Target, Caenorhabditis elegans immunoglobulin domain-containing protein oig-4: RGGRRGGKGKGKSNLQFAQVAEFSLVQTVLSDNRSAQIITGSHFSQTYRLGYKLLIICKARGDPRPTIKWYKEGAEIQPKASIHYYEKPIENDTIWSKLEVDPATMGDQGVYACVANNPHGVMAKNFKAEYTY

Starting antibody Fv, numbered sequentially along each chain: VH: QVQLQQSGPRLVRPSQTLSLTCAISGDSIARRLSELSWIRQSPSRGLEWLGRTFPLLPGGNKYAVSVESRITVNPDTSRNQFTLQLNSVTPEDTALYYCARKVLDAVSGGDKHYWGQGTLVTVSS VL: QSALTQPASVSGSPGQSITISCTGTSSNIGGGNPVHWYQQHPDKAPKVLLYEVNKRPSGVSSRFSGSKSGNTASLTISGLQAEDQADYHCQSLTDSARYVFGGGTKLTVL

Backbone model:
């Protein structure tokens, strides 16, 4: 929603392309072996078709088992009819989480993050979602 | 205990840059998911959210529309602090400025909220 | 002009319940966005009273409760006490990931 109010011809370049192109520079805080760590996740570049699903996956490990929360453009994603969350604990120390946006619209473009957190640390992984026709 | 300690000038001349610092003691902002914010308060406008930075999240910097052309909020995790920079100030920027930190605690106890003591800044010639 | 509308003042007697409203639009409160409430005593920084509509931080009395319906959030204070005399501010996240405050409400305990 908010991204489409930014003006005419709003494409991928309106966001200061150099600032977004550094997606692989996601910083993490690793304090010890027990800290929450994201061990797998969807590819950084997430392409979706308008009206279809946008699916992003994140898997984290830590002791105690981390929690995962999903963010878009620095704000925690709020519940609504098109947004579904799925999670599955794995063993004693691992959690798998999927964010599903269905149907995905032009306003769902942007930078998403999953954030894994436990008492010993926090780690985030970022994803750039862009639509195609 | 976690404390937010503000520092910066109390008097700034019109057209200059207002710079304030918020130092955090008792916890590391690099180790927790922290939303770091500046808020100001004046009799005429009440509380005004100015902006925030979210150091671990790209796109985590957001600013109030009213000031977004003049404001920057910068974290400095190595010094465990964050700053407000407000350019081209006018007397309308006279206010009591607060820094605030929200630590997201996804495991227990909910979110933790901390506010600085406030810094009264006067913009006057 | 505040983006969220609060009554300028409310009053009540000790032991009564009072409600402070905070009305926004479909792009903030009505858009399913979080609402926060702050209590501010004279010459003090605001203190988070409720966050995400109805969550109480540790140390906040259960006399404070929150709700939201449509474009309006409400703070209810039950069992009103003299120490509740303060300013109360609402704040909402907006659809553009920015925050806006209400104009504030002065509560007088009679």
């Amino acid at each position: 929603r908010g991204g489409r109010r930014g003006g005419k011809g709003k494409g991928k370049s309106n966001l200061q392309f150099a600032q977004v192109a550094e997606f692989s520079l996601v910083q993490t805080v690793l304090s010890d072996n027990r800290s929450a760590q994201i061990i797998t996740g969807s590819h950084f570049s997430q392409t979706y078709r308008l009206g279809y699903k946008l699916l992003i996956i994140c898997k984290a490990r830590g002791d105690p088992r981390p929690t995962i929360k999903w963010y878009k453009e620095g704000a925690e994603i709020q519940p609504k009819a098109s947004i579904h969350y799925y999670e599955k604990p794995i063993e004693n120390d691992t959690i798998w989480s999927k964010l599903e946006v269905d149907p995905a619209t032009m306003g769902d473009q942007g930078v998403y993050a999953c954030v894994a957190n436990n008492p010993h640390g926090v780690m985030a992984k970022n994803f750039k979602a862009e639509y195609t026709y | 205990q976690v404390q937010l300690q503000q520092s910066g000038p109390r008097l700034v001349r019109p057209s200059q840059t207002l710079s304030l610092t918020c130092a955090i003691s008792g916890d590391s902002i690099a180790r927790r998911l922290s939303e770091l914010s500046w808020i100001r308060q004046s009799p005429s406008r009440g509380l005004e959210w100015l902006g925030r930075t979210f150091p671990l999240l790209p796109g985590g910097n957001k600013y109030a529309v009213s000031v977004e052309s003049r404001i920057t909020v910068n974290p400095d995790t190595s010094r465990n602090q964050f700053t407000l920079q407000l350019n081209s100030v006018t007397p309308e920027d006279t206010a009591l400025y607060y820094c605030a930190r929200k630590v997201l605690d996804a495991v227990s106890g909910g979110d933790k909220h901390y506010w600085g003591q406030g810094t009264l800044v006067t913009v006057s010639s | 002009q505040s983006a969220l509308t609060q009554p300028a003042s409310v009053s009540g007697s000790p032991g009564q319940s009072i409600t402070i409203s905070c009305t926004g639009t479909s792009s903030n409160i009505g858009g399913g966005n979080p609402v926060h409430w702050y209590q501010q005593h004279p010459d003090k920084a605001p203190k988070v009273l409720l966050y995400e509509v109805n969550k109480r931080p540790s140390g906040v009395s259960s006399r404070f409760s929150g709700s939201k319906s449509g474009n309006t959030a409400s703070l209810t204070i039950s069992g009103l006490q003299a120490e509740d005399q303060a300013d109360y501010h609402c704040q909402s996240l907006t659809d553009s990931a920015r925050y806006v405050f209400g104009g504030g409400t002065k509560l007088t305990v009679l």

The structures and the effects on binding were all computed, not measured.

## Variant 1: CDR-H1 and CDR-H2

Heavy-chain p.Arg31Ile + p.Pro58Thr left predicted affinity about unchanged. Position 31 only grazed the target with either side chain. Thr58 kept proline's contacts with target Val111 and Asn126 and added a backbone hydrogen bond to the latter, but the shifted pose brought no net benefit.

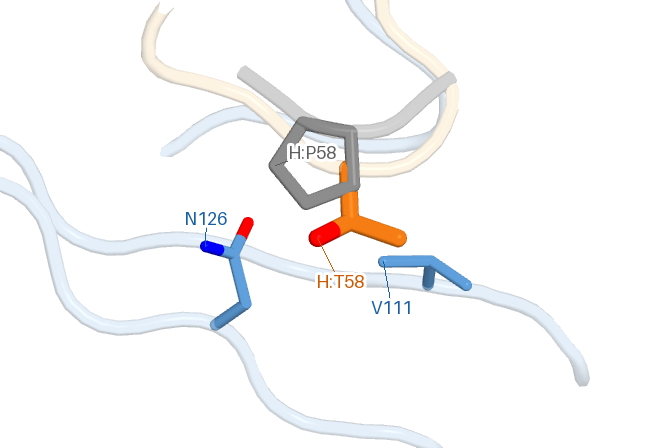
Heavy-chain p.Pro58Thr, with the old side chain gray, the new one orange, and target Val111 and Asn126 blue. In every panel, a dashed line is a polar contact in that particular model; the discussion ignores those that don't recur across predictions.

## Variant 2: an amide in CDR-H3

Heavy-chain p.Gly109Asn ranked level with the starting design. The pose moved, but neither glycine nor asparagine held a steady target contact, so the new amide had no partner across the interface.

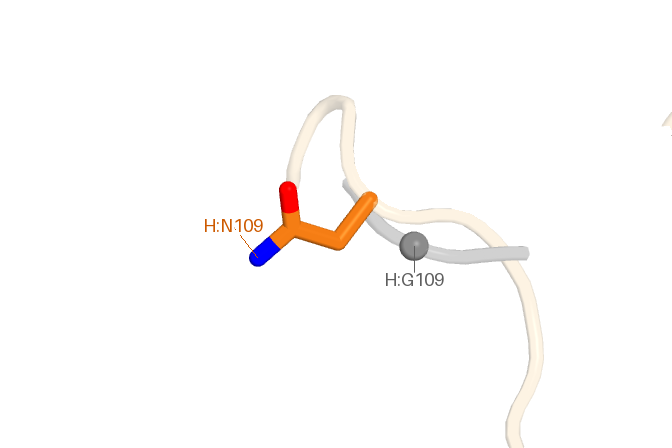
Heavy-chain p.Gly109Asn, with no target residue near enough to draw.

## Variant 3: branching in CDR-H1

Heavy-chain p.Leu33Ile was predicted to diminish binding. Leucine lay against target Tyr71 and Val115, both strand residues. In a shifted pose, isoleucine kept Val115 but traded Tyr71 for target Asn117 and Val122. The β-branched shape may have fitted less well in this particular background.

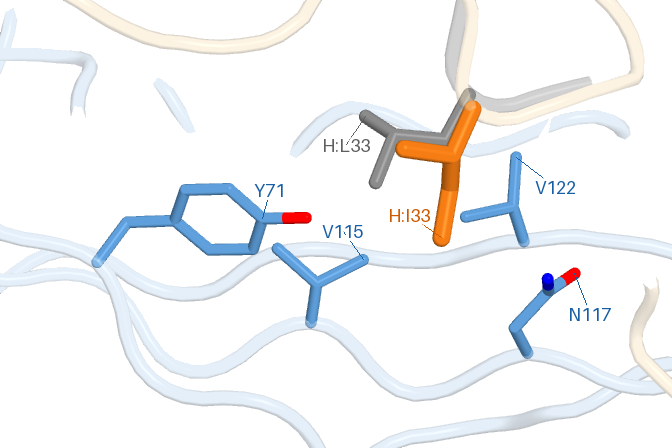
Heavy-chain p.Leu33Ile beside target Tyr71, Val115, Asn117 and Val122.

## Variant 4: the CDR-H2 proline

Heavy-chain p.Pro58Phe ranked far better and became the current lead. Proline had touched target Val111 and Asn126. With the pose rearranged, phenylalanine met target Phe23, Val26 and Asn126, and the backbones of heavy-chain Phe58 and Leu56 both hydrogen-bonded to Asn126. Threonine had made such a bond without benefit, so burial of the large aromatic ring was the likelier explanation.

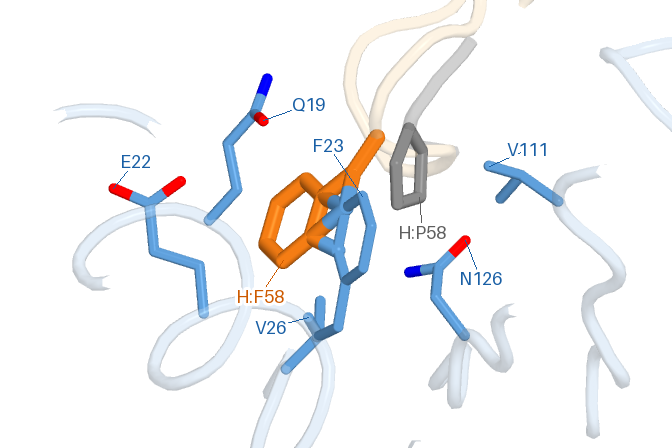
Heavy-chain p.Pro58Phe among target Phe23, Val26, Val111 and Asn126.

## Variant 5: small residues in both chains

Predicted affinity was lower with heavy-chain p.Ala30Ser + p.Ala106Gly + light-chain p.Gly32Asn. Ser30 and Asn32 gained hydrogen bonds to the target backbone at Gly2 and Pro79, respectively, while Gly106 lost alanine's close fit against target Asn118 and Pro119. The cost could not be assigned to any one mutation.

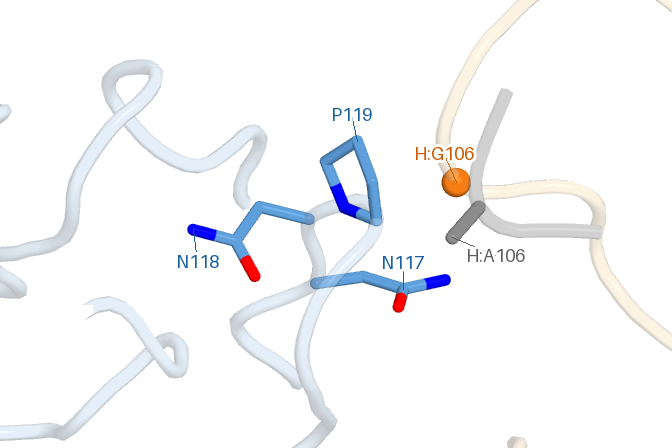
Heavy-chain p.Ala106Gly near target Asn117, Asn118 and Pro119.

## Variant 6: a ring at heavy-chain 57

Heavy-chain p.Leu57Phe was predicted to be tolerated, without gain. The ring retained leucine's contacts with target Tyr71 and Gly74 and extended to Ala113 and Val115. However, heavy-chain Arg52 and Lys62 lost their polar links to target Glu73, perhaps cancelling the extra burial.

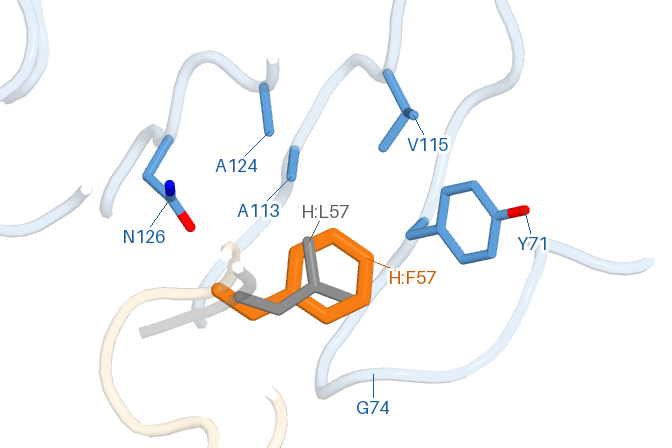
Heavy-chain p.Leu57Phe with target Tyr71, Gly74, Ala113 and Val115.

## Variant 7: an amide in CDR-L1

On its own, light-chain p.Gly32Asn ranked alongside the current lead. Glycine had merely brushed target Gln78, whereas asparagine hydrogen-bonded to the backbone of target Pro79. Such a bond may only repay the cost of displacing water.

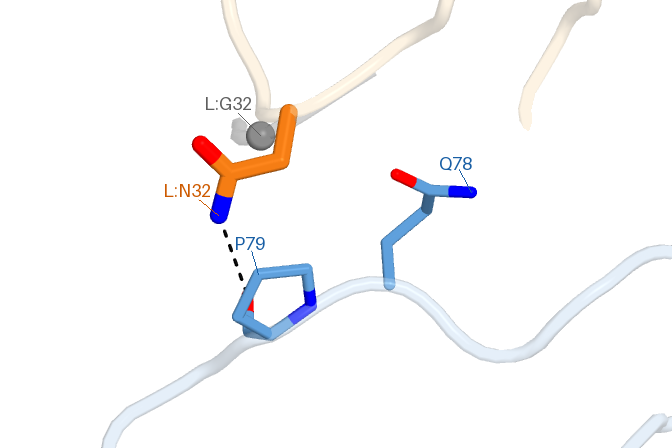
Light-chain p.Gly32Asn next to target Gln78 and Pro79.

## Variant 8: CDR-H2 and CDR-H3

Heavy-chain p.Phe54Val + p.Phe58Pro + p.Ala106Ser probably ranked worse. Val54 fell short of target Tyr71, Pro58 gave up target Phe23 and Val26, and Ser106 no longer rested against target Asn118 and Pro119. Reduced nonpolar contact was a plausible cause, although the pose also moved and the mutations were not separated.

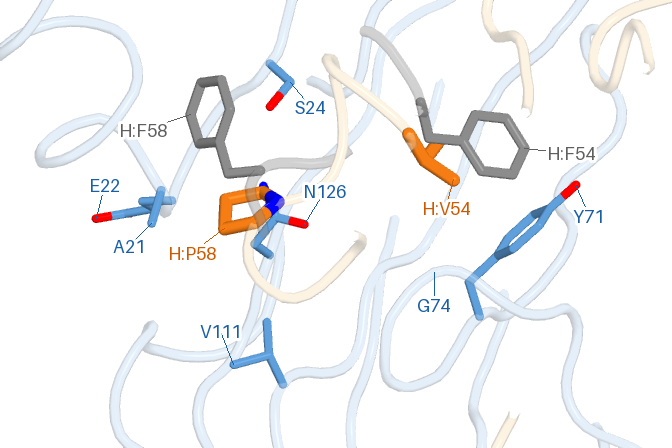
Heavy-chain p.Phe54Val + p.Phe58Pro with target Ala21, Tyr71, Gly74 and Asn126.

## Variant 9: leucine in CDR-H1

With heavy-chain p.Ala30Leu, predicted affinity was lower. Alanine had scarcely reached target Thr28, while leucine leaned on it and added a backbone hydrogen bond. Elsewhere, heavy-chain Lys62 lost its salt bridge to target Glu73, and heavy-chain Leu104 left target Lys69. Accommodating the bulk may have disturbed more useful contacts.

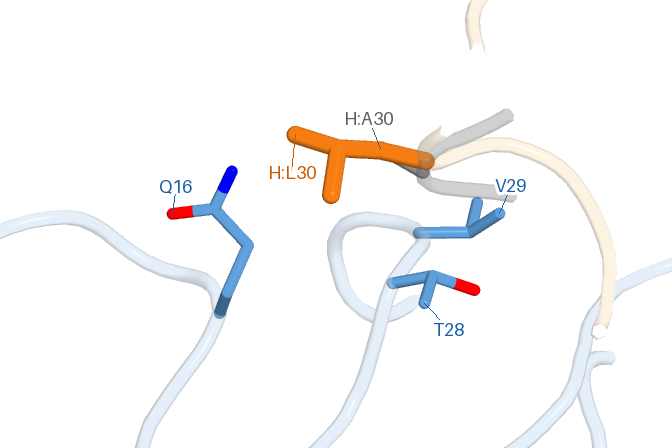
Heavy-chain p.Ala30Leu near target Gln16, Thr28 and Val29.

## Variant 10: tyrosine in CDR-H1

Heavy-chain p.Arg32Tyr was predicted to be severely damaging. Arginine had hydrogen-bonded to the target backbone at Asn118 and Pro119, whereas Tyr32 bonded through its own backbone to target Gln27. A rigid ring presumably could not replace a long, flexible donor reaching backbone carbonyls. Neighbouring heavy-chain Leu33 also lost target Tyr71.

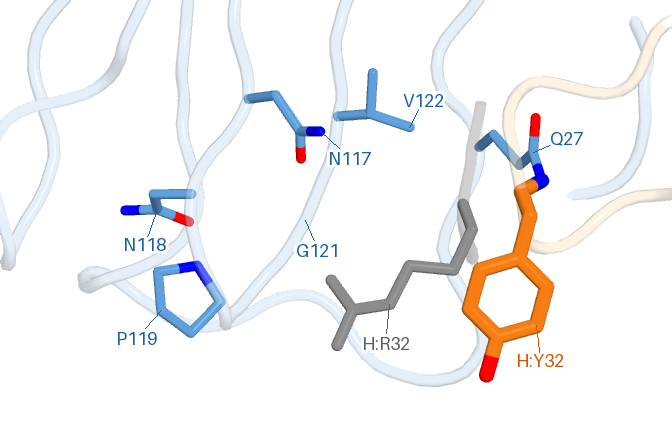
Heavy-chain p.Arg32Tyr with target Gln27, Asn118 and Pro119.

## Variant 11: an amide in CDR-H2

Heavy-chain p.Leu56Gln ranked far worse. The backbone hydrogen bond to target Asn126 survived, but the side chain left target Val122 for Gln27 as the pose changed. A polar amide was probably a poor substitute for leucine against that hydrophobic strand surface.

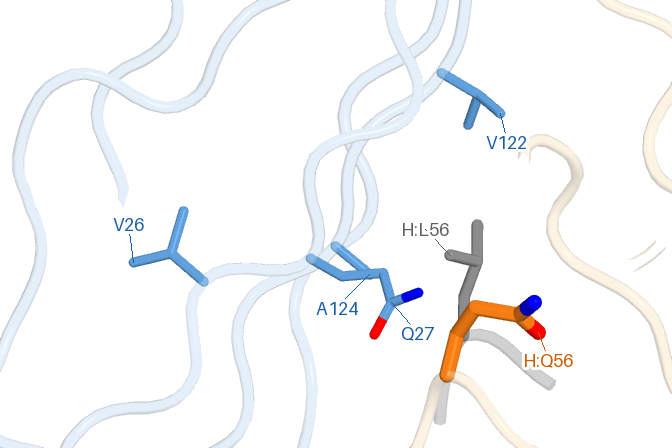
Heavy-chain p.Leu56Gln among target Val26, Gln27, Val122 and Ala124.

## Variant 12: valine in CDR-H1

Heavy-chain p.Arg32Val was predicted to diminish binding. Valine only skimmed target Val122 and could not reproduce arginine's bonds to the backbone of target Asn118 and Pro119. With both a large and a small replacement disfavored, arginine's reach and hydrogen bonding appeared to matter.

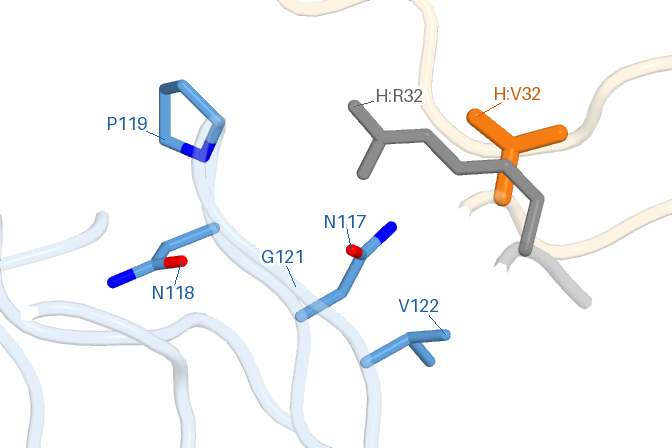
Heavy-chain p.Arg32Val beside target Asn118, Pro119 and Val122.

## Variant 13: CDR-H3 and CDR-L1

Heavy-chain p.Gly109Asn + p.Asp111Tyr + light-chain p.Gly32Asn was predicted to boost binding and became the current lead. Where Gly109 had hardly touched target Lys69, Asn109 made a backbone hydrogen bond to it and also bonded to target Thr67. Tyr111 hydrogen-bonded to target Tyr71 and Glu76, replacing an aspartate with no steady contact. Light-chain Asn32 engaged target Pro79 and Lys80.

Each asparagine had been neutral alone, Asn109 in an earlier background. That suggested either cooperation or a benefit from a longer, uncharged donor near Glu76, but the tyrosine was never tested separately.

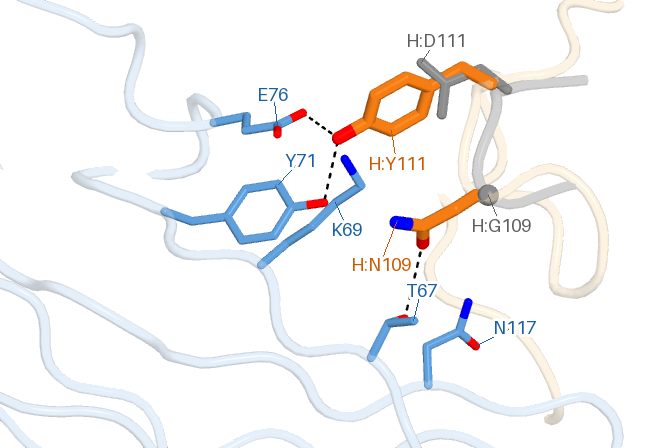
Heavy-chain p.Gly109Asn + p.Asp111Tyr with target Thr67, Lys69, Tyr71 and Glu76.

## Variant 14: CDR-H2 and the light chain

Heavy-chain p.Phe54His + light-chain p.Glu52Tyr + p.Ala97Arg made little difference to the ranking. His54 preserved the contact with target Gly74. Tyr52 removed a negative charge near target Glu76 and met Gln78, while Arg97 stayed against target Glu73, reached Ala75 and bonded to the Lys72 backbone. Losses elsewhere, including light-chain Asn32 against target Lys80, may have offset these additions.

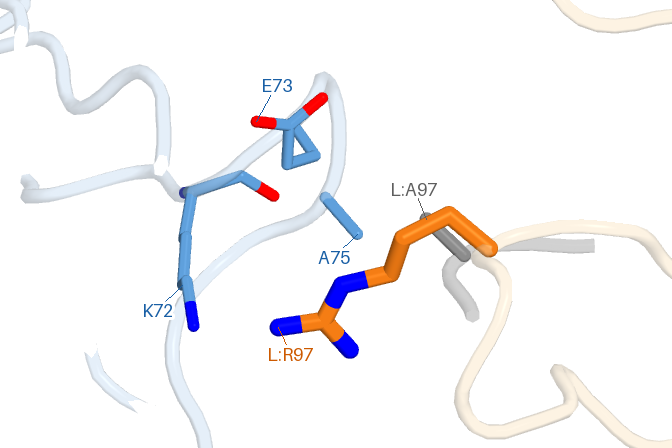
Light-chain p.Ala97Arg near target Lys72, Glu73 and Ala75.

## Variant 15: serine in CDR-H1

Heavy-chain p.Ala30Ser alone was predicted to be tolerated, with no advantage. Alanine's backbone had by now formed a hydrogen bond to target Thr28. Serine lost it and only brushed target Val122, suggesting that the bond contributed little.

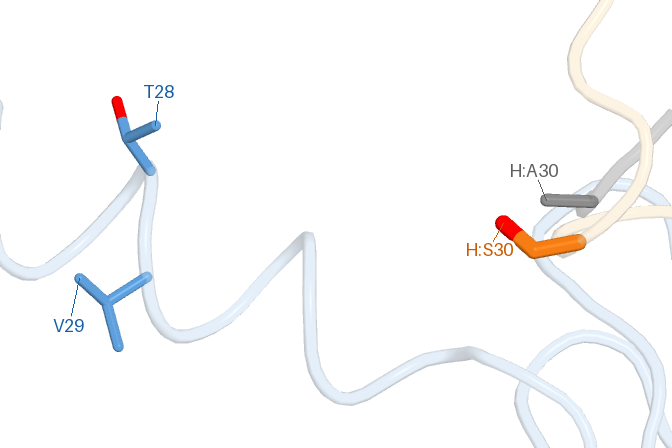
Heavy-chain p.Ala30Ser beside target Thr28 and Val29.

## Variant 16: the CDR3 alanines

Predicted affinity was slightly higher with heavy-chain p.Ala106Gly + light-chain p.Ala97Val, which became the current lead. Gly106 loosened its contact with target Pro119, but neighbouring heavy-chain Val107 settled there instead. Val97 lay against target Glu73, as alanine had. Either loop flexibility or valine's larger surface could have helped; Gly106 had also appeared in the lower-ranked variant 5.

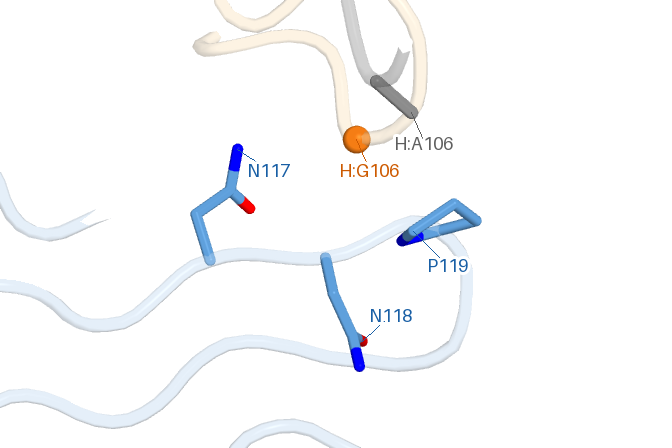
Heavy-chain p.Ala106Gly with target Asn117, Asn118 and Pro119.

## Variant 17: charge in CDR-L2

Light-chain p.Glu52Leu left the ranking essentially unchanged. Leucine removed the like charge near target Glu76 but made only glancing contact with it and Gln78. Together with the earlier tyrosine, this suggested that the repulsion was mild.

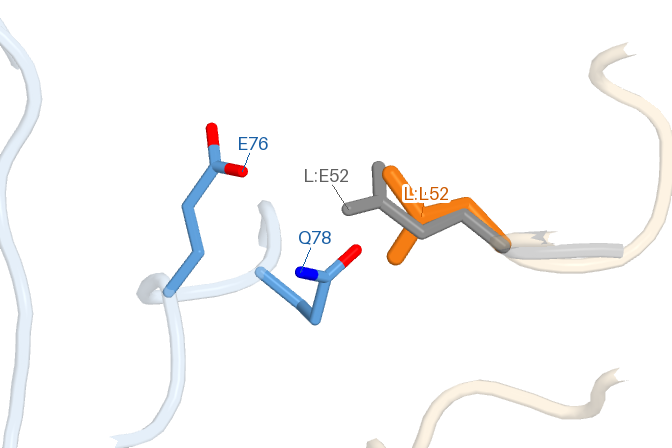
Light-chain p.Glu52Leu near target Glu76 and Gln78.

## Variant 18: restoring starting residues

Heavy-chain p.Phe58Pro + light-chain p.Asn32Gly ranked worse. In the current lead, Phe58 sat among target Ala18, Phe44, Val111 and Asn126; proline lost Ala18, Phe44 and the hydrogen bond to Asn126. Gly32 surrendered the bonds to the target backbone at Gln78 and Pro79. The earlier single mutations pointed to the missing ring as the larger cost.

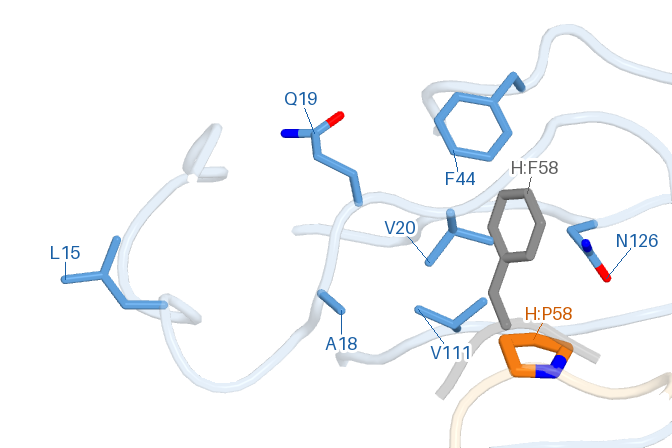
Heavy-chain p.Phe58Pro among target Ala18, Phe44, Val111 and Asn126.

## Variant 19: heavy-chain 33 and 52

Heavy-chain p.Leu33Ile + p.Arg52Asn ranked about the same and was not retained. Ile33 kept target Val115 and exchanged Tyr71 for Val122, while Asn52 lost arginine's contacts with target Glu73 and Gly74. The contacts did not explain why isoleucine was tolerated here but not in variant 3.

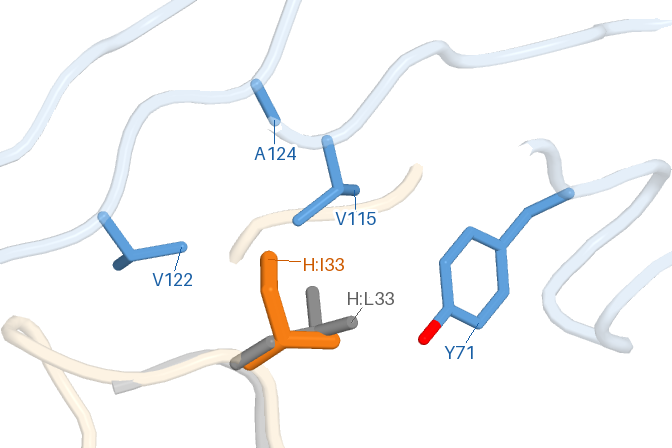
Heavy-chain p.Leu33Ile with target Tyr71, Val115, Val122 and Ala124.

## The final design

Variant 16 was the overall best and ranked far better than the start, with a confidently predicted interface. It carried heavy-chain p.Pro58Phe + p.Ala106Gly + p.Gly109Asn + p.Asp111Tyr and light-chain p.Gly32Asn + p.Ala97Val.

Final sequence: VH: QVQLQQSGPRLVRPSQTLSLTCAISGDSIARRLSELSWIRQSPSRGLEWLGRTFPLLFGGNKYAVSVESRITVNPDTSRNQFTLQLNSVTPEDTALYYCARKVLDGVSNGYKHYWGQGTLVTVSS VL: QSALTQPASVSGSPGQSITISCTGTSSNIGGNNPVHWYQQHPDKAPKVLLYEVNKRPSGVSSRFSGSKSGNTASLTISGLQAEDQADYHCQSLTDSVRYVFGGGTKLTVL

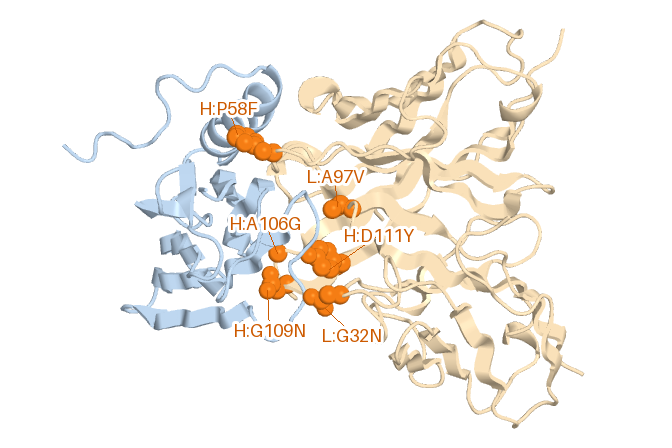
The final complex, with the target pale blue, the binder pale orange and side chains differing from the start as orange spheres.

## What the target wants

The predictions most clearly favored three heavy-chain features: phenylalanine at 58 for the nonpolar surface near target Asn126, arginine at 32 to reach the target backbone around Asn118, and hydrophobic leucine at 56. Heavy-chain Leu33 and Leu57 covered the strand surface around target Tyr71.

Heavy-chain Asn109 and Tyr111 with light-chain Asn32 were favored as a set, offering uncharged hydrogen-bonding groups to target Thr67, Tyr71, Glu76 and the Pro79 backbone. Heavy-chain Gly106 with light-chain Val97 added a little.

The predictions argued against replacing heavy-chain Arg32, placing a polar amide at heavy-chain 56, restoring proline at 58 or adding leucine's bulk at 30. Removing the charge at light-chain 52 earned nothing, and an extra hydrogen bond alone did not reliably raise predicted affinity.